Q: The target is an ORC1/DEAH AAA+ ATPase domain-containing protein from Nocardia.

Target sequence: MTRSRTRLALIGHSGAGKSTTAQLITHAADSRGLRCEVVKVAAPLYDLQHAFYTRLGRTLPPGQQDQQLMETLALCLRDRDRDFLVRDFLARAETSFADIVINDDVRSYNHDLPRLRDSGWTVIRVSAPAETRKQRLADRGYLTLSDASTTGVEDVHVDIEITNDTTRQDLAVRARAALDQVFSC

Starting minibinder: NAREQLKKFKDVFKEHLYYFGPFATEKTFQKFKEVMTNIVMKEYPDELEFTREELEEALEEAIKEVLQ

Backbone model:
Amino acid sequence: MTRSRTRLALIGHSGAGKSTTAQLITHAADSRGLRCEVVKVAAPLYDLQHAFYTRLGRTLPPGQQDQQLMETLALCLRDRDRDFLVRDFLARAETSFADIVINDDVRSYNHDLPRLRDSGWTVIRVSAPAETRKQRLADRGYLTLSDASTTGVEDVHVDIEITNDTTRQDLAVRARAALDQVFSC
Amino acid sequence: NAREQLKKFKDVFKEHLYYFGPFATEKTFQKFKEVMTNIVMKEYPDELEFTREELEEALEEAIKEVLQ
């Protein structure tokens, strides 16, 4: 059914492997002839970050974001309209032509995530041990940051659990199994 | 010189506050000050003729001027 599109929200702490899991789901879907699209809640924030740096005559290094600026921009938008980011996201996701729409950056588990569930999104938690996540972030050159933006993710009700505590090959198997589970009803 | 540098950053910051002001409150202006200060000190480490504290004071003046 053209209206009945698969919608997957990946939640979890930084370094748990959400974007990697999204890539692996995309690869598994592609092998079945299904198109995926990753849609970000934070897309307007990246645009505002670019504008902020441009006025200073600077750009960010490739593949980086200014986390403090992104958090401040999110606070700014939410102080004016708490639901702006999630409403904008849902509208963009509804216009996608993909068979599967994936989100990997939803963080407001008391406000935004319930809105996704009410819109038919399947919630998948991607988890890894804290020490593993810290090592992954350190290997990427990030300072170890607090898990404050994802506080409470362990207590969120989810439809599917994916543990990312071993190899990428194991994660690929688990991502494929999760996709099978979603399609089996 | 330091005075000219500080005025340029203060003026840019006032433009940021006017641009983001419809979406922000006074409490978020203080967060934007901290963010702007961190970016400037990171992006211009060998060019600045002023201290972090001098920049923070100039940006604080900008906040007061916008809020008047």

All structures here are computer models, and their effects on binding are predicted, not measured.

What does the binder change K31I do?

A: K31, on the binder's second helix, rests against target L75. Predicted binding is sharply reduced, and the mutant has no reliable pose. Isoleucine branches near the backbone and may lack lysine's flexible reach.

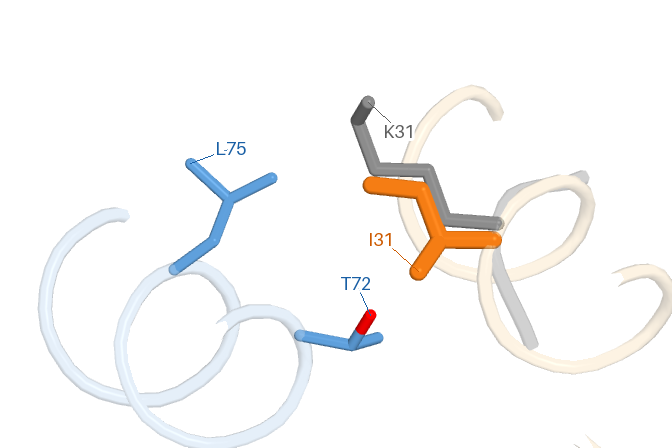
K31I laid onto the earlier pose near target T72 and L75, with the old side chain gray, the new one orange and target residues blue. In every panel, a dashed line is a polar contact in that particular model; the description keeps to bonds found in a majority of the models.

Q: What about Y44L?

A: Y44 hydrogen-bonds to the backbone of target L56 and leans on target R58. The modelled interface deteriorates, leaving the new contacts uncertain. Leucine's side chain cannot hydrogen-bond, which may matter in this setting.

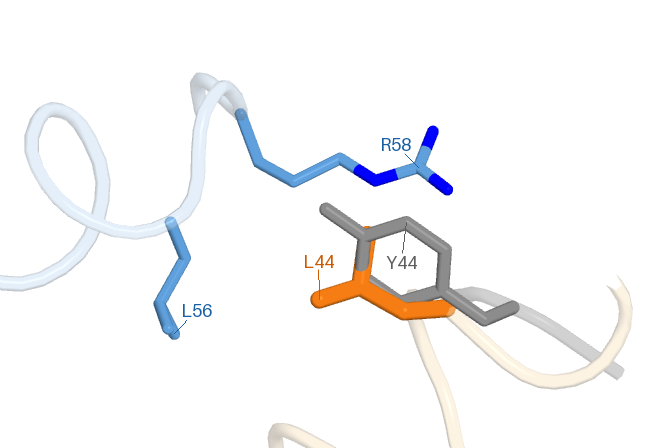
Y44L beside target L56 and R58.

Q: And shortening a side chain with I39V?

A: I39 sits against target F52, Y53 and L56. The mutant is predicted to bind far worse and cannot be placed with confidence. Valine, one carbon smaller, may underfill this hydrophobic patch.

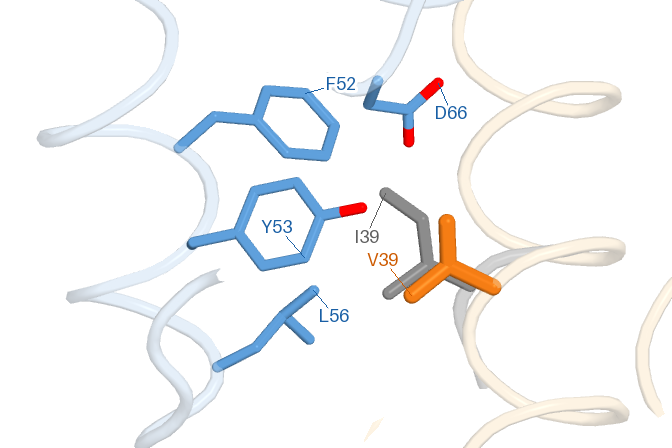
I39V overlaid on the earlier pose, with target F52, Y53, L56 and D66.

Q: How do F23Y and I39T fare together?

A: F23, on the first helix, contacts target C76, L77 and R80, while I39 covers target F52, Y53 and L56. The modelled interface deteriorates badly, with no dependable arrangement. Both changes bring hydroxyls into largely nonpolar contacts, so either could be responsible.

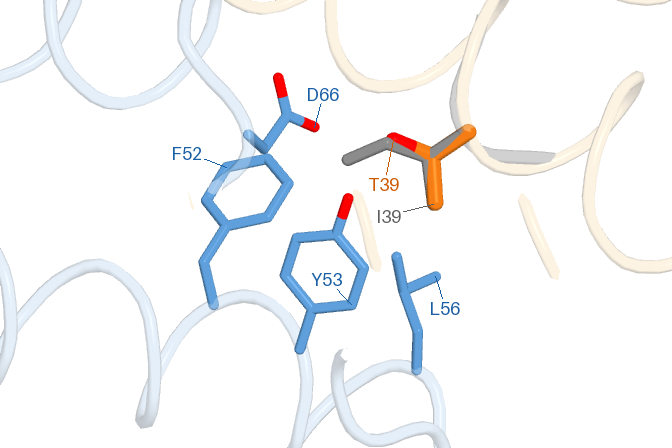
I39T on the earlier pose, near target F52, Y53, L56 and D66.

Q: What happens with F32L?

A: F32 lies against target F52, T72, L73 and C76. Predicted binding is essentially unchanged, so the starting design remains the incumbent. Leucine keeps only T72, and some packing elsewhere goes, but binder F23 and T25 gain hydrogen bonds to target R80 and D79, respectively. These may offset the loss.

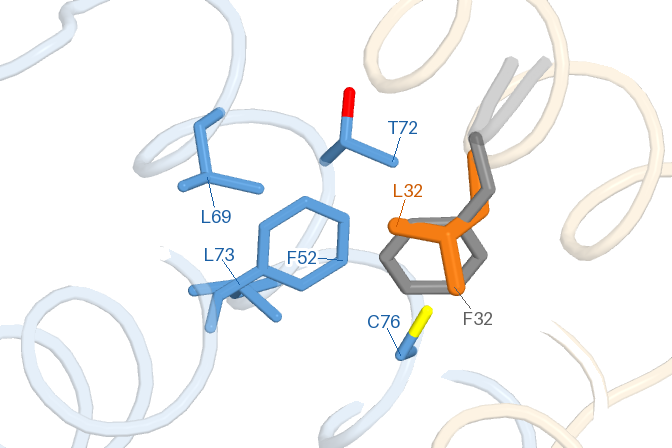
F32L among target F52, L69, T72, L73 and C76.

Q: And F32I with E47D?

A: F32 has those same partners, and E47 grazes target R58. Predicted binding is greatly reduced, and no trustworthy pose emerges. Isoleucine's branching may fit less well than leucine's, although the shorter acid at 47 could contribute.

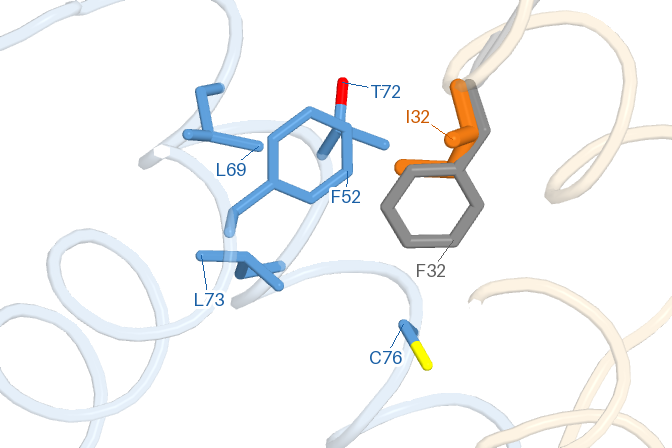
F32I superimposed on the earlier pose, with target F52, L69, T72, L73 and C76.

Q: What comes of E34T plus M36W?

A: E34 only brushes target Q68, whereas M36 nestles against target F52 and L56. This mutant is predicted to bind much worse, and its placement is unclear. Tryptophan may be too bulky, but its effect is not isolated.

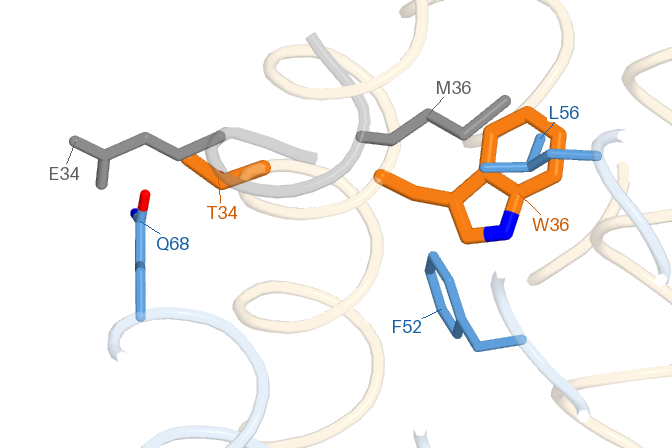
M36W and E34T with target F52, L56 and Q68.

Q: What does N38D do?

A: N38 hydrogen-bonds to target Q68. The modelled interface deteriorates severely, with no contacts that can be trusted. Aspartate has a similar shape, so the added charge or the lost hydrogen-bond donor is the likely cause.

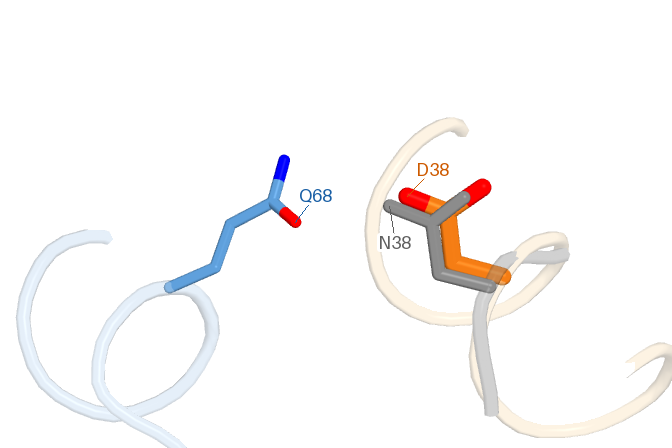
N38D next to target Q68.

Q: How about F20L with I39L?

A: F20 touches target L48, F52 and L73, and I39 meets target F52, Y53 and L56. Predicted binding is steeply reduced, without a settled pose. Both positions stay hydrophobic, suggesting that shape matters at one or both.

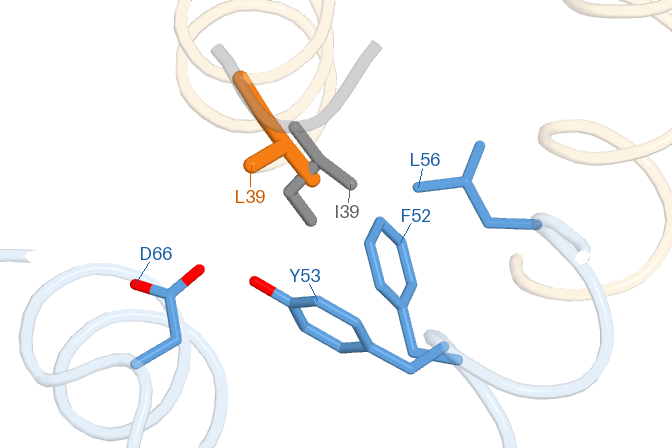
I39L near target F52, Y53, L56 and D66.

Q: And V35H?

A: V35 tucks against target Q68 and L69. The mutant is predicted to bind far worse, and its position is unresolved. A larger, more polar ring probably fits poorly in valine's space.

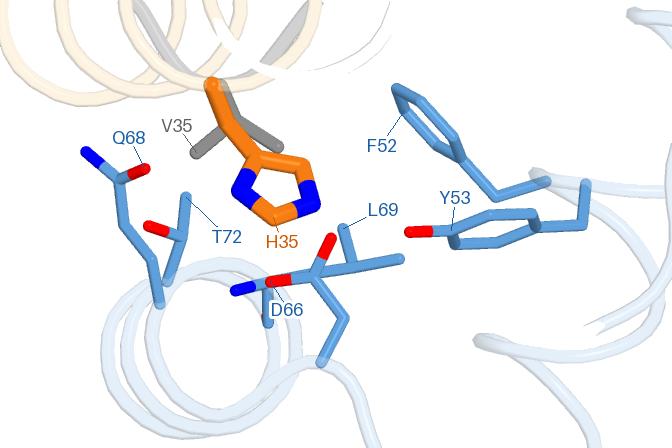
V35H laid onto the earlier pose, with target F52, Y53, D66, Q68, L69 and T72.

Q: What about V40I?

A: V40 makes no consistent contact with the target. The modelled interface improves, and this mutant becomes the incumbent. I40 just reaches target L56. Binder V12 and Y19 gain packing on target L56 and A51, respectively, and binder A24 adds a backbone hydrogen bond to target R80. Binder E43 loses its salt bridge to target R58. The extra carbon may act indirectly, adjusting how the helices sit.

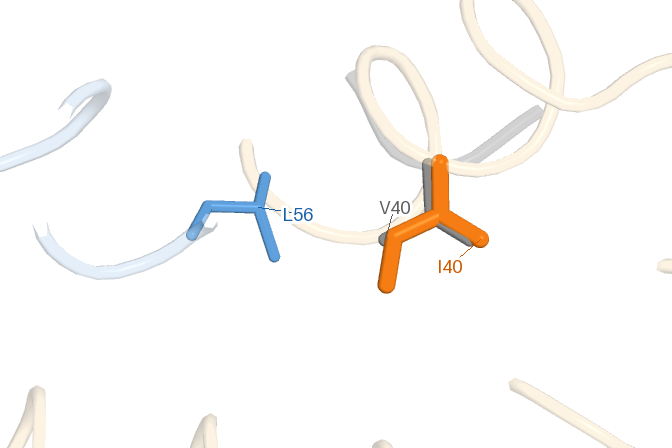
V40I beside target L56.

Q: On that background, what do K27L and I39M do?

A: K27 skims target D79, and I39 still covers target F52, Y53 and L56. Predicted binding is heavily reduced, with no convincing pose. Flexible methionine may not reproduce isoleucine's fit, though losing the lysine's charge could also count.

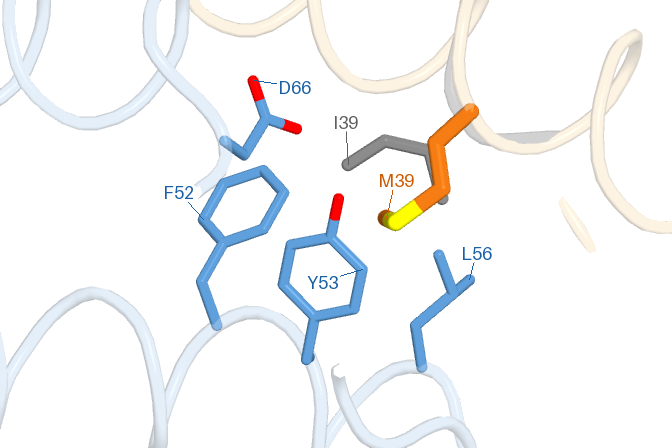
I39M overlaid on the earlier pose, with target F52, Y53, L56 and D66.

Q: How does N38L compare with the incumbent?

A: N38 still hydrogen-bonds to target Q68. The mutant is predicted to bind worse. Leucine hardly meets Q68, although binder F20 gains contact with target A51, and binder A24 with target C76. Together with N38D, this suggests a preference for a neutral polar side chain.

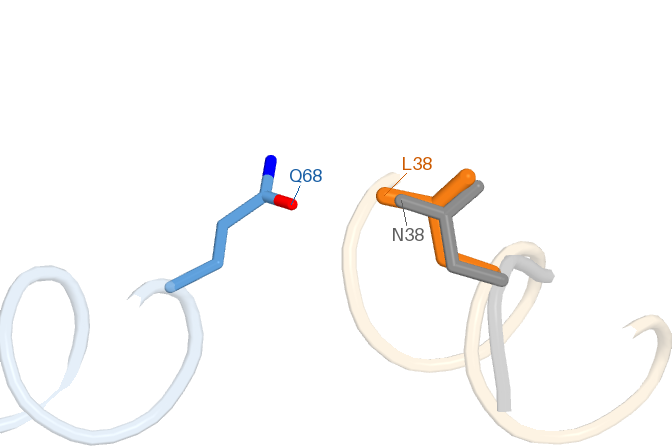
N38L next to target Q68.

Q: What if F20L and Y44L are combined?

A: F20 rests on target L48, F52 and L73, and Y44 now both packs against and hydrogen-bonds to target R58. Predicted binding is improved, and both changes join V40I in the incumbent.

L20 contacts target C76 and L77 instead, while L44 stays against R58. Binder H16 shifts its hydrogen bond from the backbone of target F52 to that of L48 and leaves target R55. That arginine gains a salt bridge with binder E15 and packing from binder V12, which leaves target L56. The first helix may be reseating. Both changes appeared in poorer mutants earlier, so context seems to matter, and neither earns the credit alone.

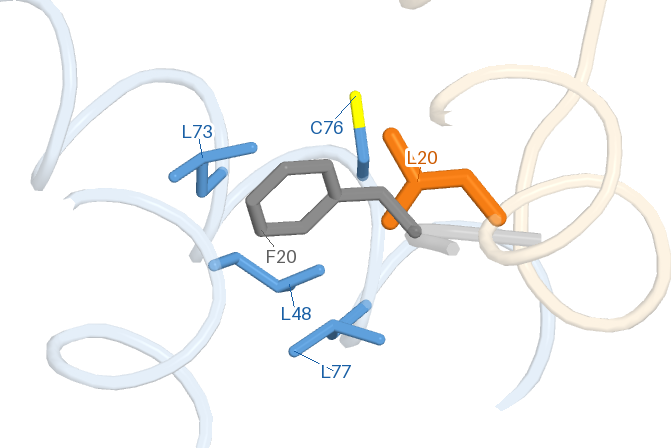
F20L, with the old binder laid onto the new pose, near target L48, L73, C76 and L77.

Q: What about H16V with F23H?

A: Besides bonding to target L48, H16 touches target A51 and F52. F23 lies on target L77 and F84 and shares a backbone hydrogen bond with target R80. The modelled interface deteriorates greatly. H23 retains those contacts, but V16 has no stable partner, and binder L44 leaves target R58, despite some new packing elsewhere. Losing H16's anchoring is a plausible cause, though greater polarity at 23 may also hurt.

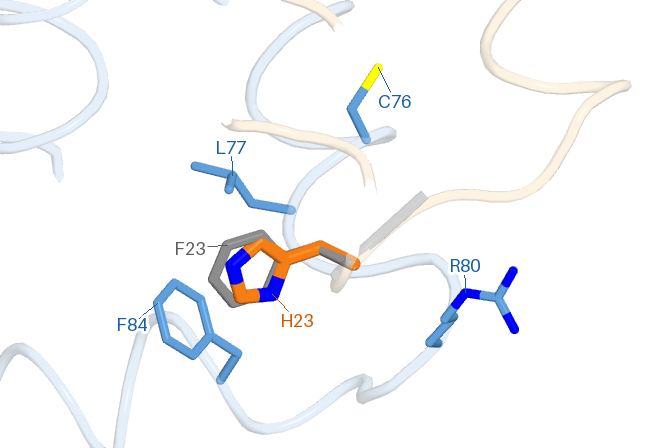
F23H among target C76, L77, R80 and F84.

Q: And K8F with G21K?

A: K8 lightly touches target R55, as G21 does target R80. The mutant is predicted to bind better and becomes the incumbent. F8 packs against R55, while K21 stays marginal. Binder I39 gains target D66, and binder H16 loses target A51. An aromatic face may suit the arginine better than a like charge does, but the two changes are not separated.

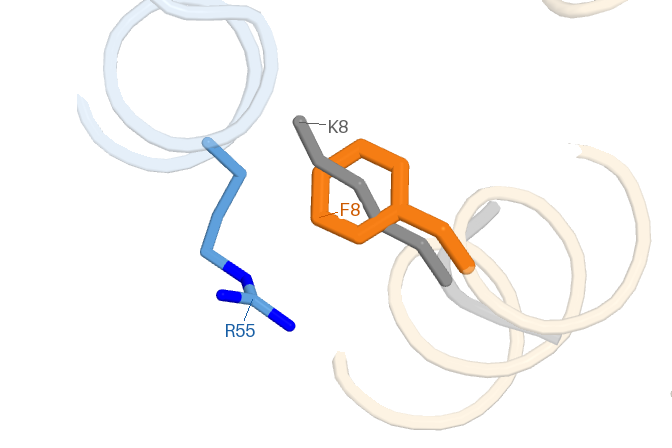
K8F beside target R55.

Q: What happens with K21R and I39Q?

A: K21 grazes target R80, and I39 now contacts target F52, D66 and L69. Predicted binding is drastically reduced, and the pose is uncertain. A polar amide may suit this mostly nonpolar site poorly, though K21R cannot be excluded.

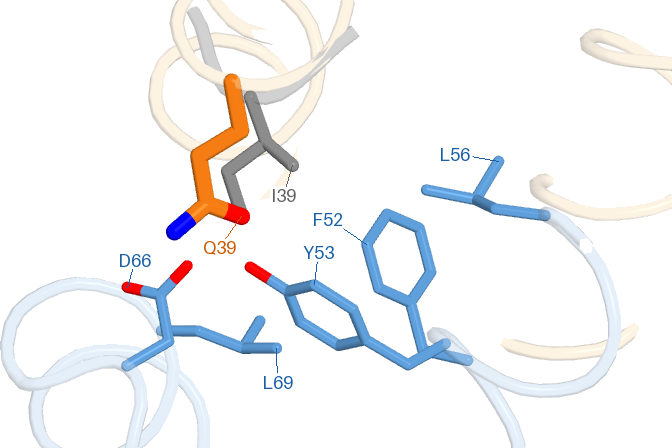
I39Q on the earlier pose, with target F52, Y53, L56, D66 and L69.

Q: What does T25E do?

A: T25, in the loop between the helices, touches target D79 and R80 and hydrogen-bonds to D79 through both backbone and side chain. Predicted binding is about unchanged, so the incumbent stays. Glutamate keeps the backbone bond and trades the side-chain bond for a salt bridge to R80, while binder A24 gains contact with D79. The exchange appears roughly even.

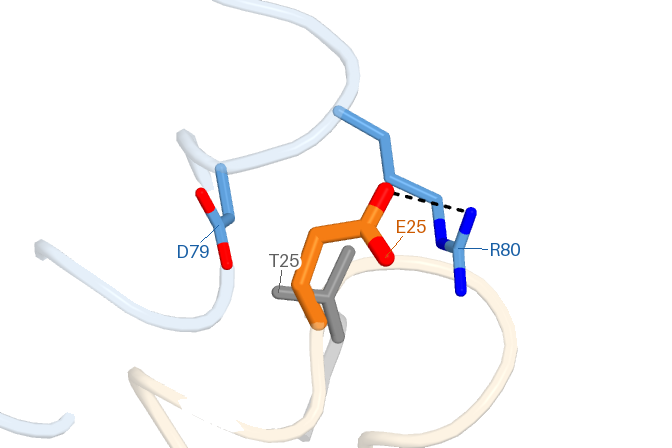
T25E with target D79 and R80.

Q: Which design is best overall?

A: The one carrying K8F, F20L, G21K, V40I and Y44L. It is predicted to bind far better than the start, with a confidently modelled interface.

Its sequence: NAREQLKFFKDVFKEHLYYLKPFATEKTFQKFKEVMTNIIMKELPDELEFTREELEEALEEAIKEVLQ

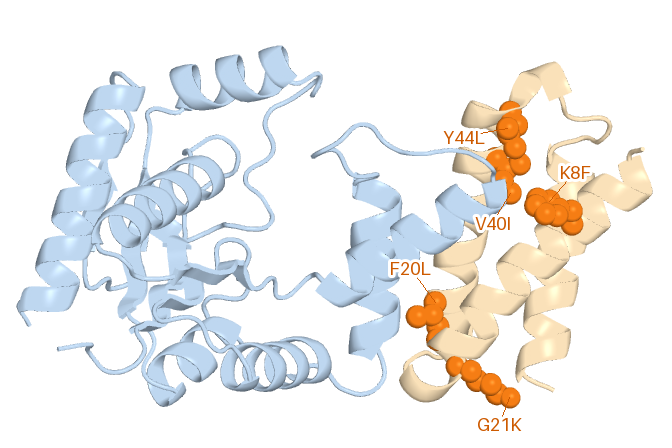
The whole final complex, with the target pale blue, the binder pale orange and side chains that differ from the start as orange spheres.

Q: What does this target want from a binder?

A: The predictions favor a closely fitted hydrophobic face over target F52, L69 and their neighbors: compact valine at binder position 35, methionine at 36, isoleucine at 39, and phenylalanine or leucine at 32. Binder L20 and F23 extend that face around target L77, and isoleucine at 40 seems to help indirectly.

Around this core, they favor binder H16 bonding to the target's backbone, a neutral amide at 38, and a loop whose A24 and T25 hydrogen-bond to target R80 and D79. Target R55 takes packing from binder F8 and V12 and a salt bridge from E15, while target R58 pairs with binder E47.

They disfavor isoleucine at 31, histidine at 35, and aspartate or leucine at 38. Every mutant replacing binder I39 is also predicted to bind far worse, although only I39V isolates that position.